# Changing a nanobody against an RHS repeat protein

The target was an RHS repeat domain-containing protein from Enterobacteriaceae.

Target sequence: MRADGGAETFRYDGEGKIALHTGAMGQTTRYRHGAFDLLREVEDAGGQRILCHYDGAARLTQLTRSGNQQWRLHYDAAGQMAGEEDWSGRRTVYIRDEQGRLAEKHRPDGSVWRYAR

Starting nanobody, numbered sequentially along the chain: QVQLQESGGGLVQAGGSLRLSCAASGSISRIINMGWYRQAPGKQRELLASINSGGRANYADSVKDRFTISRDNAKNTVYLQINSLKPEDTAVYYCNSLVLLSRLFVGQYWGQGTQVTVSS

All structures and outcomes here came from comparing computer predictions, and none was measured.

## Design 1: N52R

If I had to sum up the prediction for N52R, it would be "far worse." In CDR2, N52 had hydrogen-bonded to the target's D37 and E15 backbone while resting against G16 and K17. With arginine, the binder could not be placed reliably, perhaps because the long side chain did not fit against this loop.

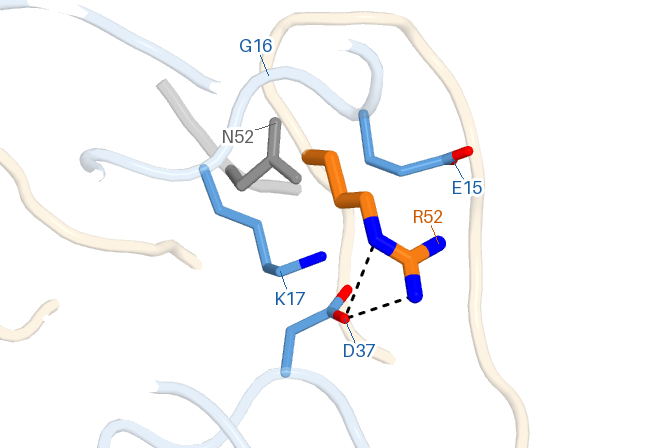
N52R beside target E15, G16, K17 and D37, with the old side chain gray, the new one orange and target residues blue. These views use one predicted model apiece and draw its polar contacts as dashes; only those that persist from model to model count as bonds in the text.

## Design 2: L100R

For L100R, the predicted call was worse. In CDR3, L100 had leaned on target Y31, whereas arginine contacted target F10 and formed a salt bridge with E8. The new charge pair apparently did not make up for losing a nonpolar partner for the tyrosine ring.

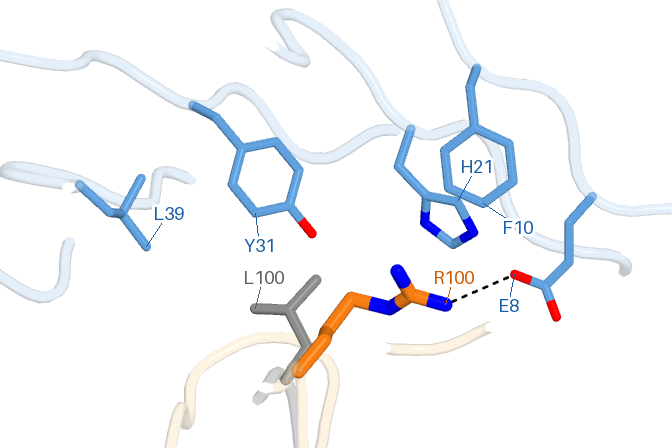
L100R with target E8, F10, H21, Y31 and L39.

## Design 3: V106T

With V106T, the binder was expected to bind less tightly. The CDR3 valine had nestled against target L39 and C52, while threonine only grazed L60 and L63. The two side chains are similar in shape, so the likely cost was a hydroxyl on a nonpolar surface.

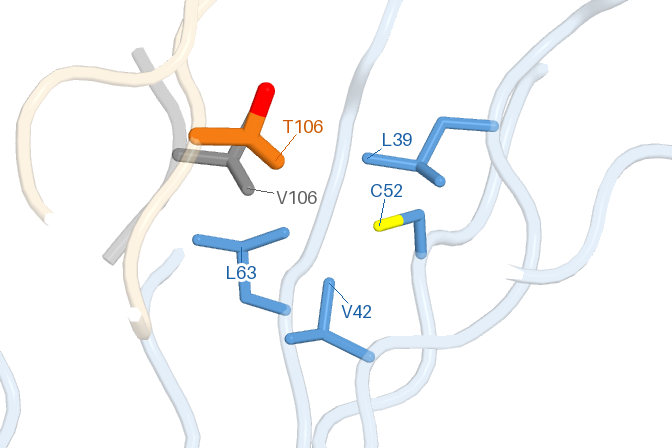
V106T near target L39, V42, C52 and L63.

## Design 4: L100W

In short, L100W was predicted to be much worse. Leucine had rested on target Y31, but tryptophan gave no dependable binding arrangement. Its double ring may have been too bulky, though there were no new contacts to check this against.

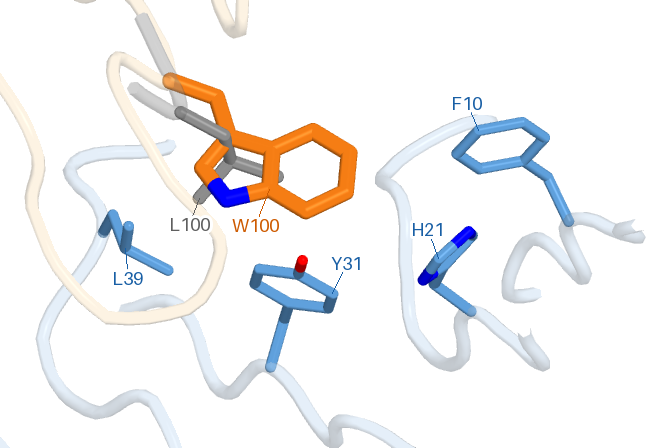
L100W with target F10, H21, Y31 and L39.

## Design 5: I32L

The computed call on I32L was better. In CDR1, isoleucine had only brushed target I18, H33 and L39; leucine settled against I18 and L39. Moving the branch farther from the backbone probably suited this hydrophobic patch. Binder R56 also gained a salt bridge with target D37. This design became the parent sequence.

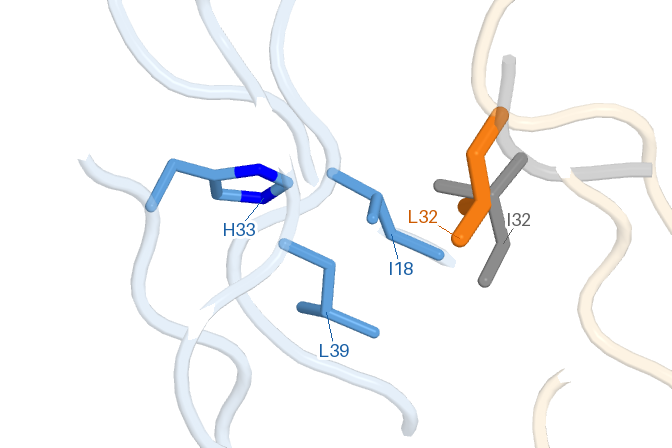
I32L beside target I18, H33 and L39.

## Design 6: S50G

With S50G, weaker binding was expected. In the parent sequence, this CDR2 serine made only glancing contact with target F36, and glycine made no consistent contact. So small a difference did not readily explain the result.

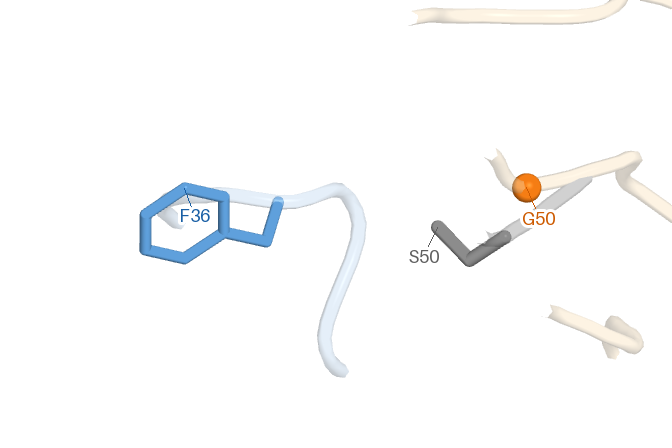
S50G near target F36.

## Design 7: L104M

In a word, the prediction for L104M was "better." In the parent sequence, the CDR3 leucine lay against target D44. Methionine kept that contact and also reached V42 and I50, suggesting that a flexible, unbranched chain fitted these nonpolar strand residues more closely. Binder N52 gained contact with target G16, as did binder V106 with target L63. The parent sequence now carried I32L/L104M.

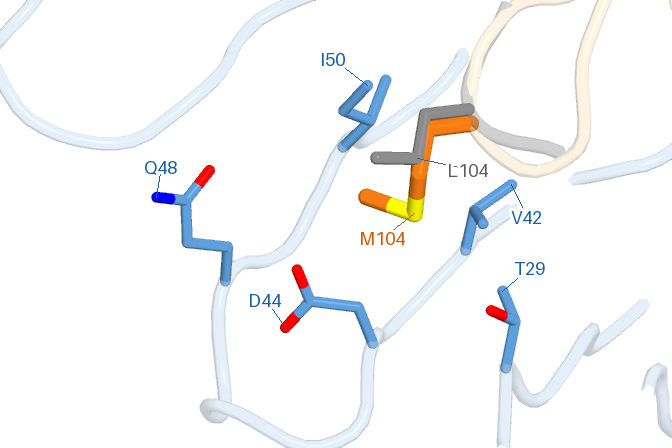
L104M among target T29, V42, D44, Q48 and I50.

## Design 8: L32Y

For L32Y, the predicted verdict was far worse. Leucine had fitted against target I18 and L39, whereas tyrosine left the binder's position uncertain. A rigid ring with a polar tip may have been more than this aliphatic patch could accommodate.

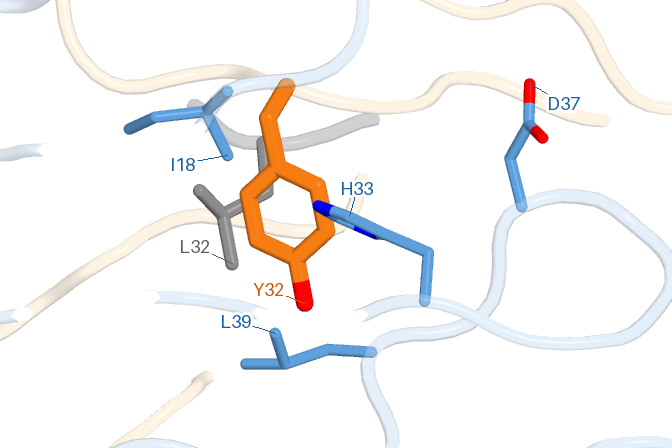
L32Y with target I18, H33, D37 and L39.

## Design 9: L100S

With L100S, the binder was expected to bind far less tightly. Leucine had contacted target F10 and Y31, but serine scarcely reached Y31. Binder R103 also lost its backbone hydrogen bond to that tyrosine, and binder L32 left target L39. Together with the arginine and tryptophan results, this suggested that position 100 needed a medium-sized hydrophobic side chain.

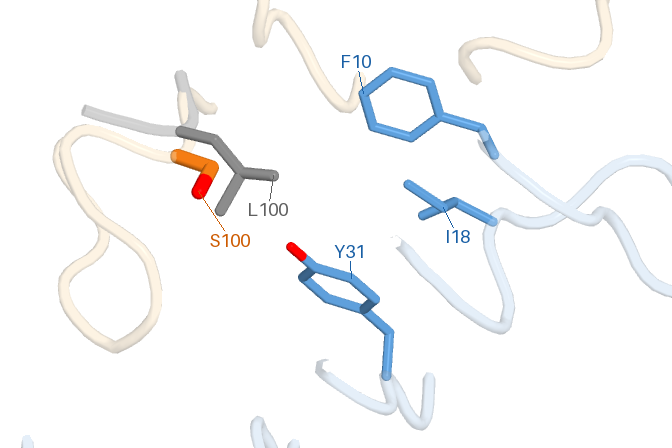
L100S near target F10, I18 and Y31.

## Design 10: G54H

My one-word summary of the G54H prediction would be "neutral." The CDR2 glycine had shared a backbone hydrogen bond with target G16. Histidine also bonded to that backbone and lay against target Y12 and G16. Possibly offsetting this, binder N52 and Q108 lost hydrogen bonds to target D37 and Y75, respectively. The change was not kept.

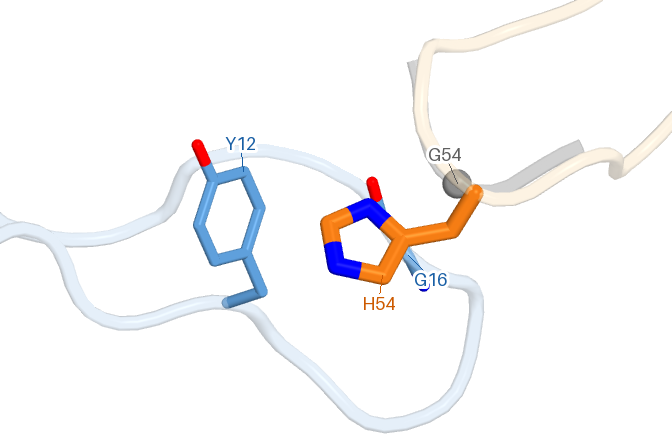
G54H beside target Y12 and G16.

## Design 11: Q108G

The computed call on Q108G was much worse. This CDR3 glutamine had lain along target L60 and hydrogen-bonded to both its backbone and target Y75. Glycine retained only a faint touch on L60, so the binder probably lost an anchor, and its loop may have become more flexible.

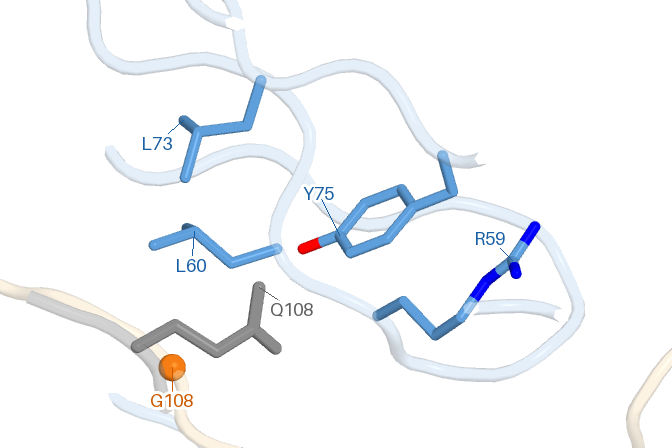
Q108G with target R59, L60, L73 and Y75.

## Design 12: G54L

G54L was expected to weaken binding. Leucine contacted target Y12 and G16 but lacked the hydrogen bond to G16 that both glycine and histidine had made. Binder N52 picked up a bond to that backbone, while binder Q108 lost its bond to target Y75. The added nonpolar contact seemed insufficient to pay for this rearrangement.

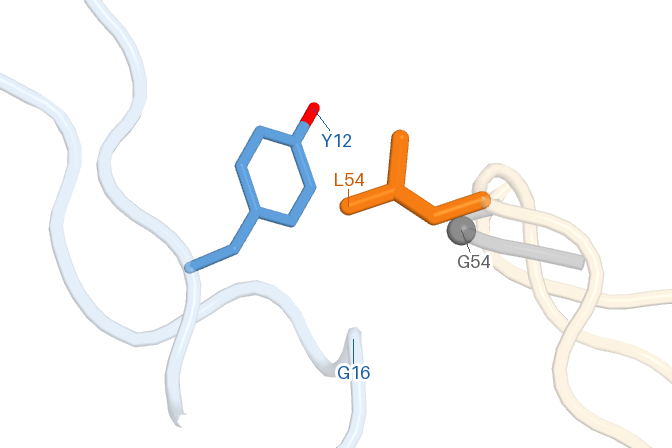
G54L beside target Y12 and G16.

## Design 13: N52F

Put in a word, N52F was predicted to be worse. Phenylalanine rested against target K17 and D37, but its ring could not replace asparagine's hydrogen bonds to D37 and the E15 backbone. Binder S50 and N58 also lost interactions with target F36. Both substitutions at position 52 thus pointed toward a compact polar side chain.

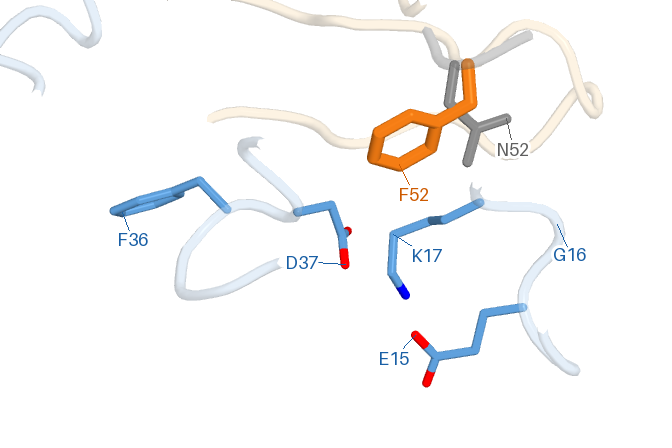
N52F among target E15, G16, K17, F36 and D37.

## Design 14: G54E

For G54E, the modelled call was far worse. Glutamate touched target Y12, the backbone bond to G16 disappeared, and the whole binder shifted. Its framework residues Y37 and R45 exchanged bonds to the backbones of target A58 and A78 for other partners. Negative charge near target E15 may have contributed, although the contacts did not establish that.

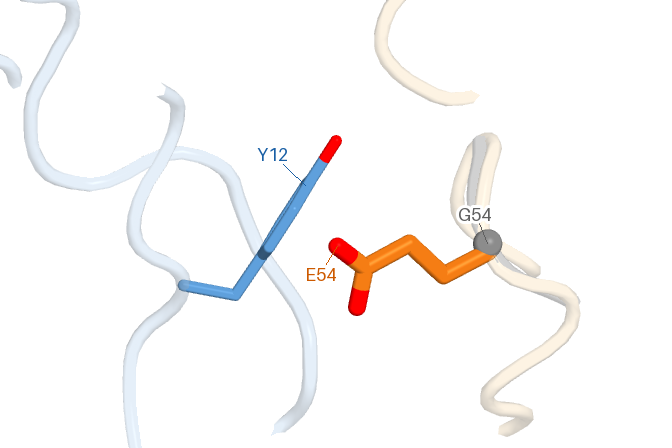
G54E near target Y12, with the old binder laid onto the new pose.

## Design 15: F105W

With F105W, the binder was expected to bind about as tightly. The CDR3 phenylalanine had contacted target L63, W71 and W87, of which tryptophan kept only W71. New hydrogen bonds from binder Y37 and Q108 to the backbones of target A57 and A58 may have balanced the losses here and elsewhere. The parent sequence kept F105.

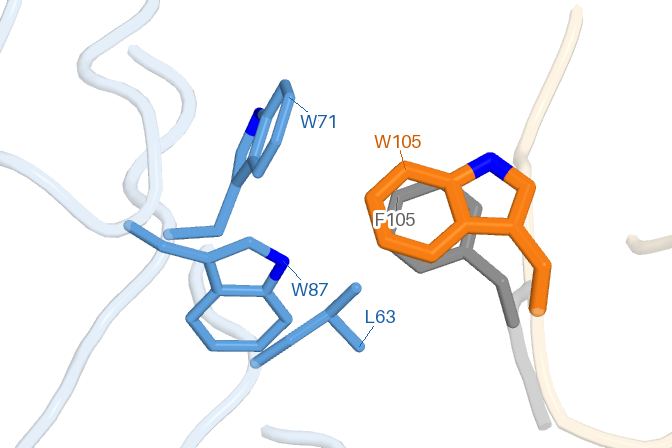
F105W with target L63, W71 and W87.

## Design 16: R56N

Summed up briefly, the prediction for R56N was "much worse." Despite lying near the target's positive K17, this CDR2 arginine had formed salt bridges with E15 and D37. Asparagine still touched E15 and bonded to its backbone, but a neutral amide apparently could not replace a positive charge between two acidic residues.

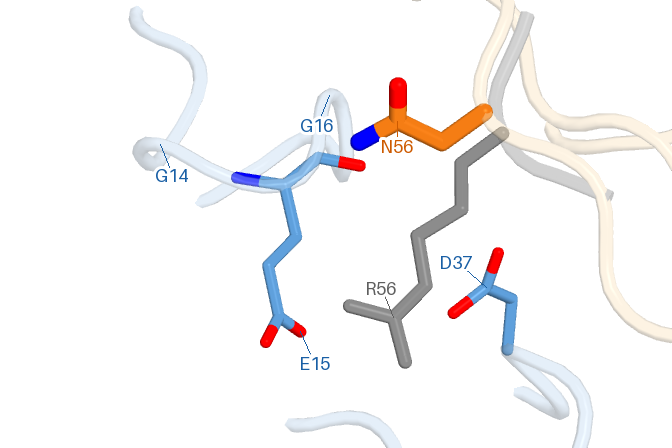
R56N beside target G14, E15, G16 and D37.

## Design 17: L32A

The predicted call on L32A was worse. Alanine gave up leucine's contact with target L39 and hardly reached I18. Since isoleucine and tyrosine had also fared worse than leucine, both size and shape seemed to matter here.

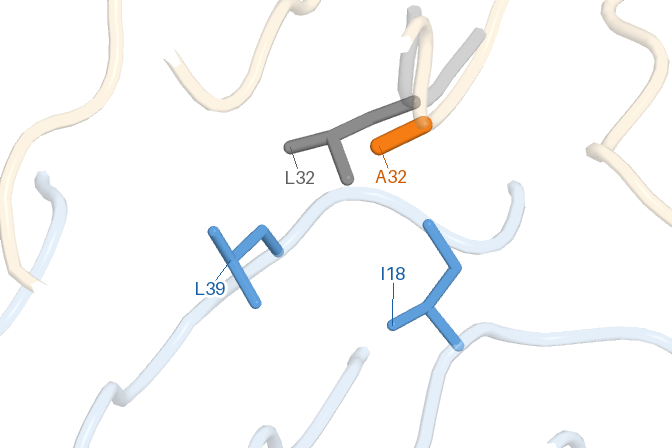
L32A near target I18 and L39.

## Design 18: S53P

With S53P, the binder was expected to bind more tightly. The CDR2 serine had hydrogen-bonded to the backbone of target G16; proline instead sat against Y12. Proline pairs well with aromatic rings and restricts loop motion, either of which might have helped. Elsewhere, binder R30 and Y37 gained contacts with target I18 and A57, while binder L47 and S50 lost their hold on target F36. The change joined the parent sequence.

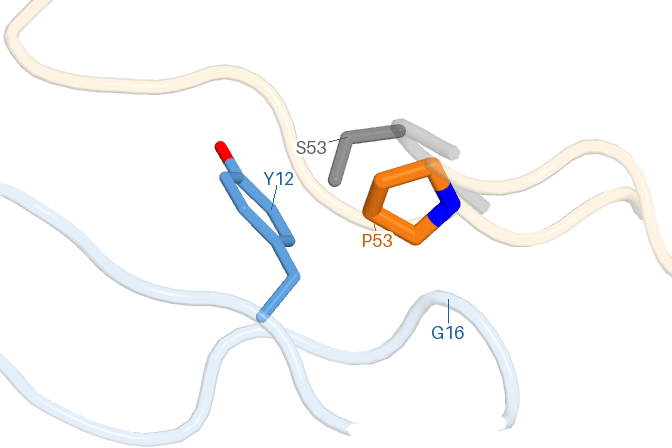
S53P beside target Y12 and G16.

## Design 19: G107K

In one word, G107K was predicted to be neutral. The CDR3 glycine had skimmed target L60, and lysine formed a salt bridge with target E84. The cost of drawing charges out of water, or binder V106 losing contact with target C52, may have cancelled the gain. The change was not carried forward.

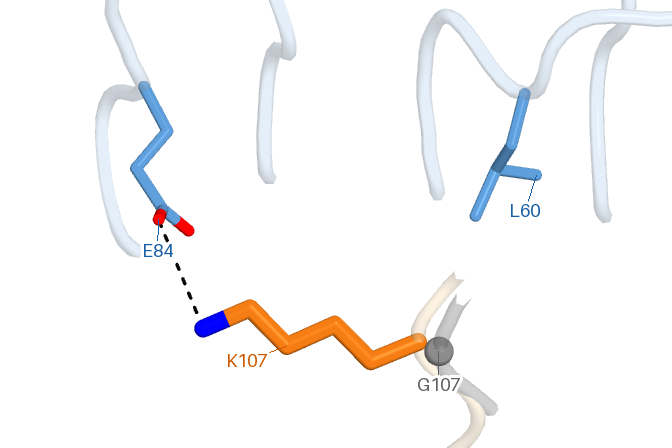
G107K with target L60 and E84.

## The resulting binder and what the predictions favored

The best design was I32L/S53P/L104M, predicted to be far better than the starting nanobody, with a confidently modelled interface.

Final sequence: QVQLQESGGGLVQAGGSLRLSCAASGSISRILNMGWYRQAPGKQRELLASINPGGRANYADSVKDRFTISRDNAKNTVYLQINSLKPEDTAVYYCNSLVLLSRMFVGQYWGQGTQVTVSS

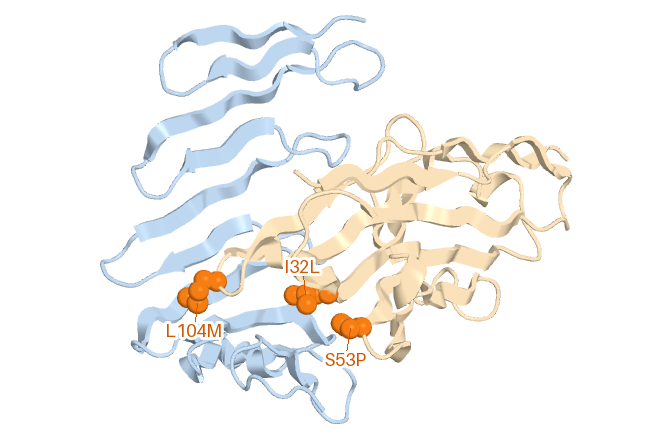
The whole final complex, with the target pale blue, the binder pale orange and the I32L/S53P/L104M side chains as orange spheres.

Against the target's nonpolar patches, the predictions favored well-fitted hydrophobic side chains on the binder: L32 against I18 and L39, L100 against Y31, M104 reaching V42 and I50, and V106 against L39 and C52.

Around target E15, G16 and D37, they favored a CDR2 with compact, hydrogen-bonding N52 and positively charged R56. Proline suited binder position 53 beside target Y12, and glycine suited 54, where histidine was tolerated. In CDR3, Q108 supplied a polar anchor to the backbone of target L60.

The predictions argued against bulky replacements at binder positions 32, 52 and 100, trimming side chains at 32, 50, 100 or 108, adding polarity at 100 or 106, placing leucine or glutamate at 54, and removing the charge at 56.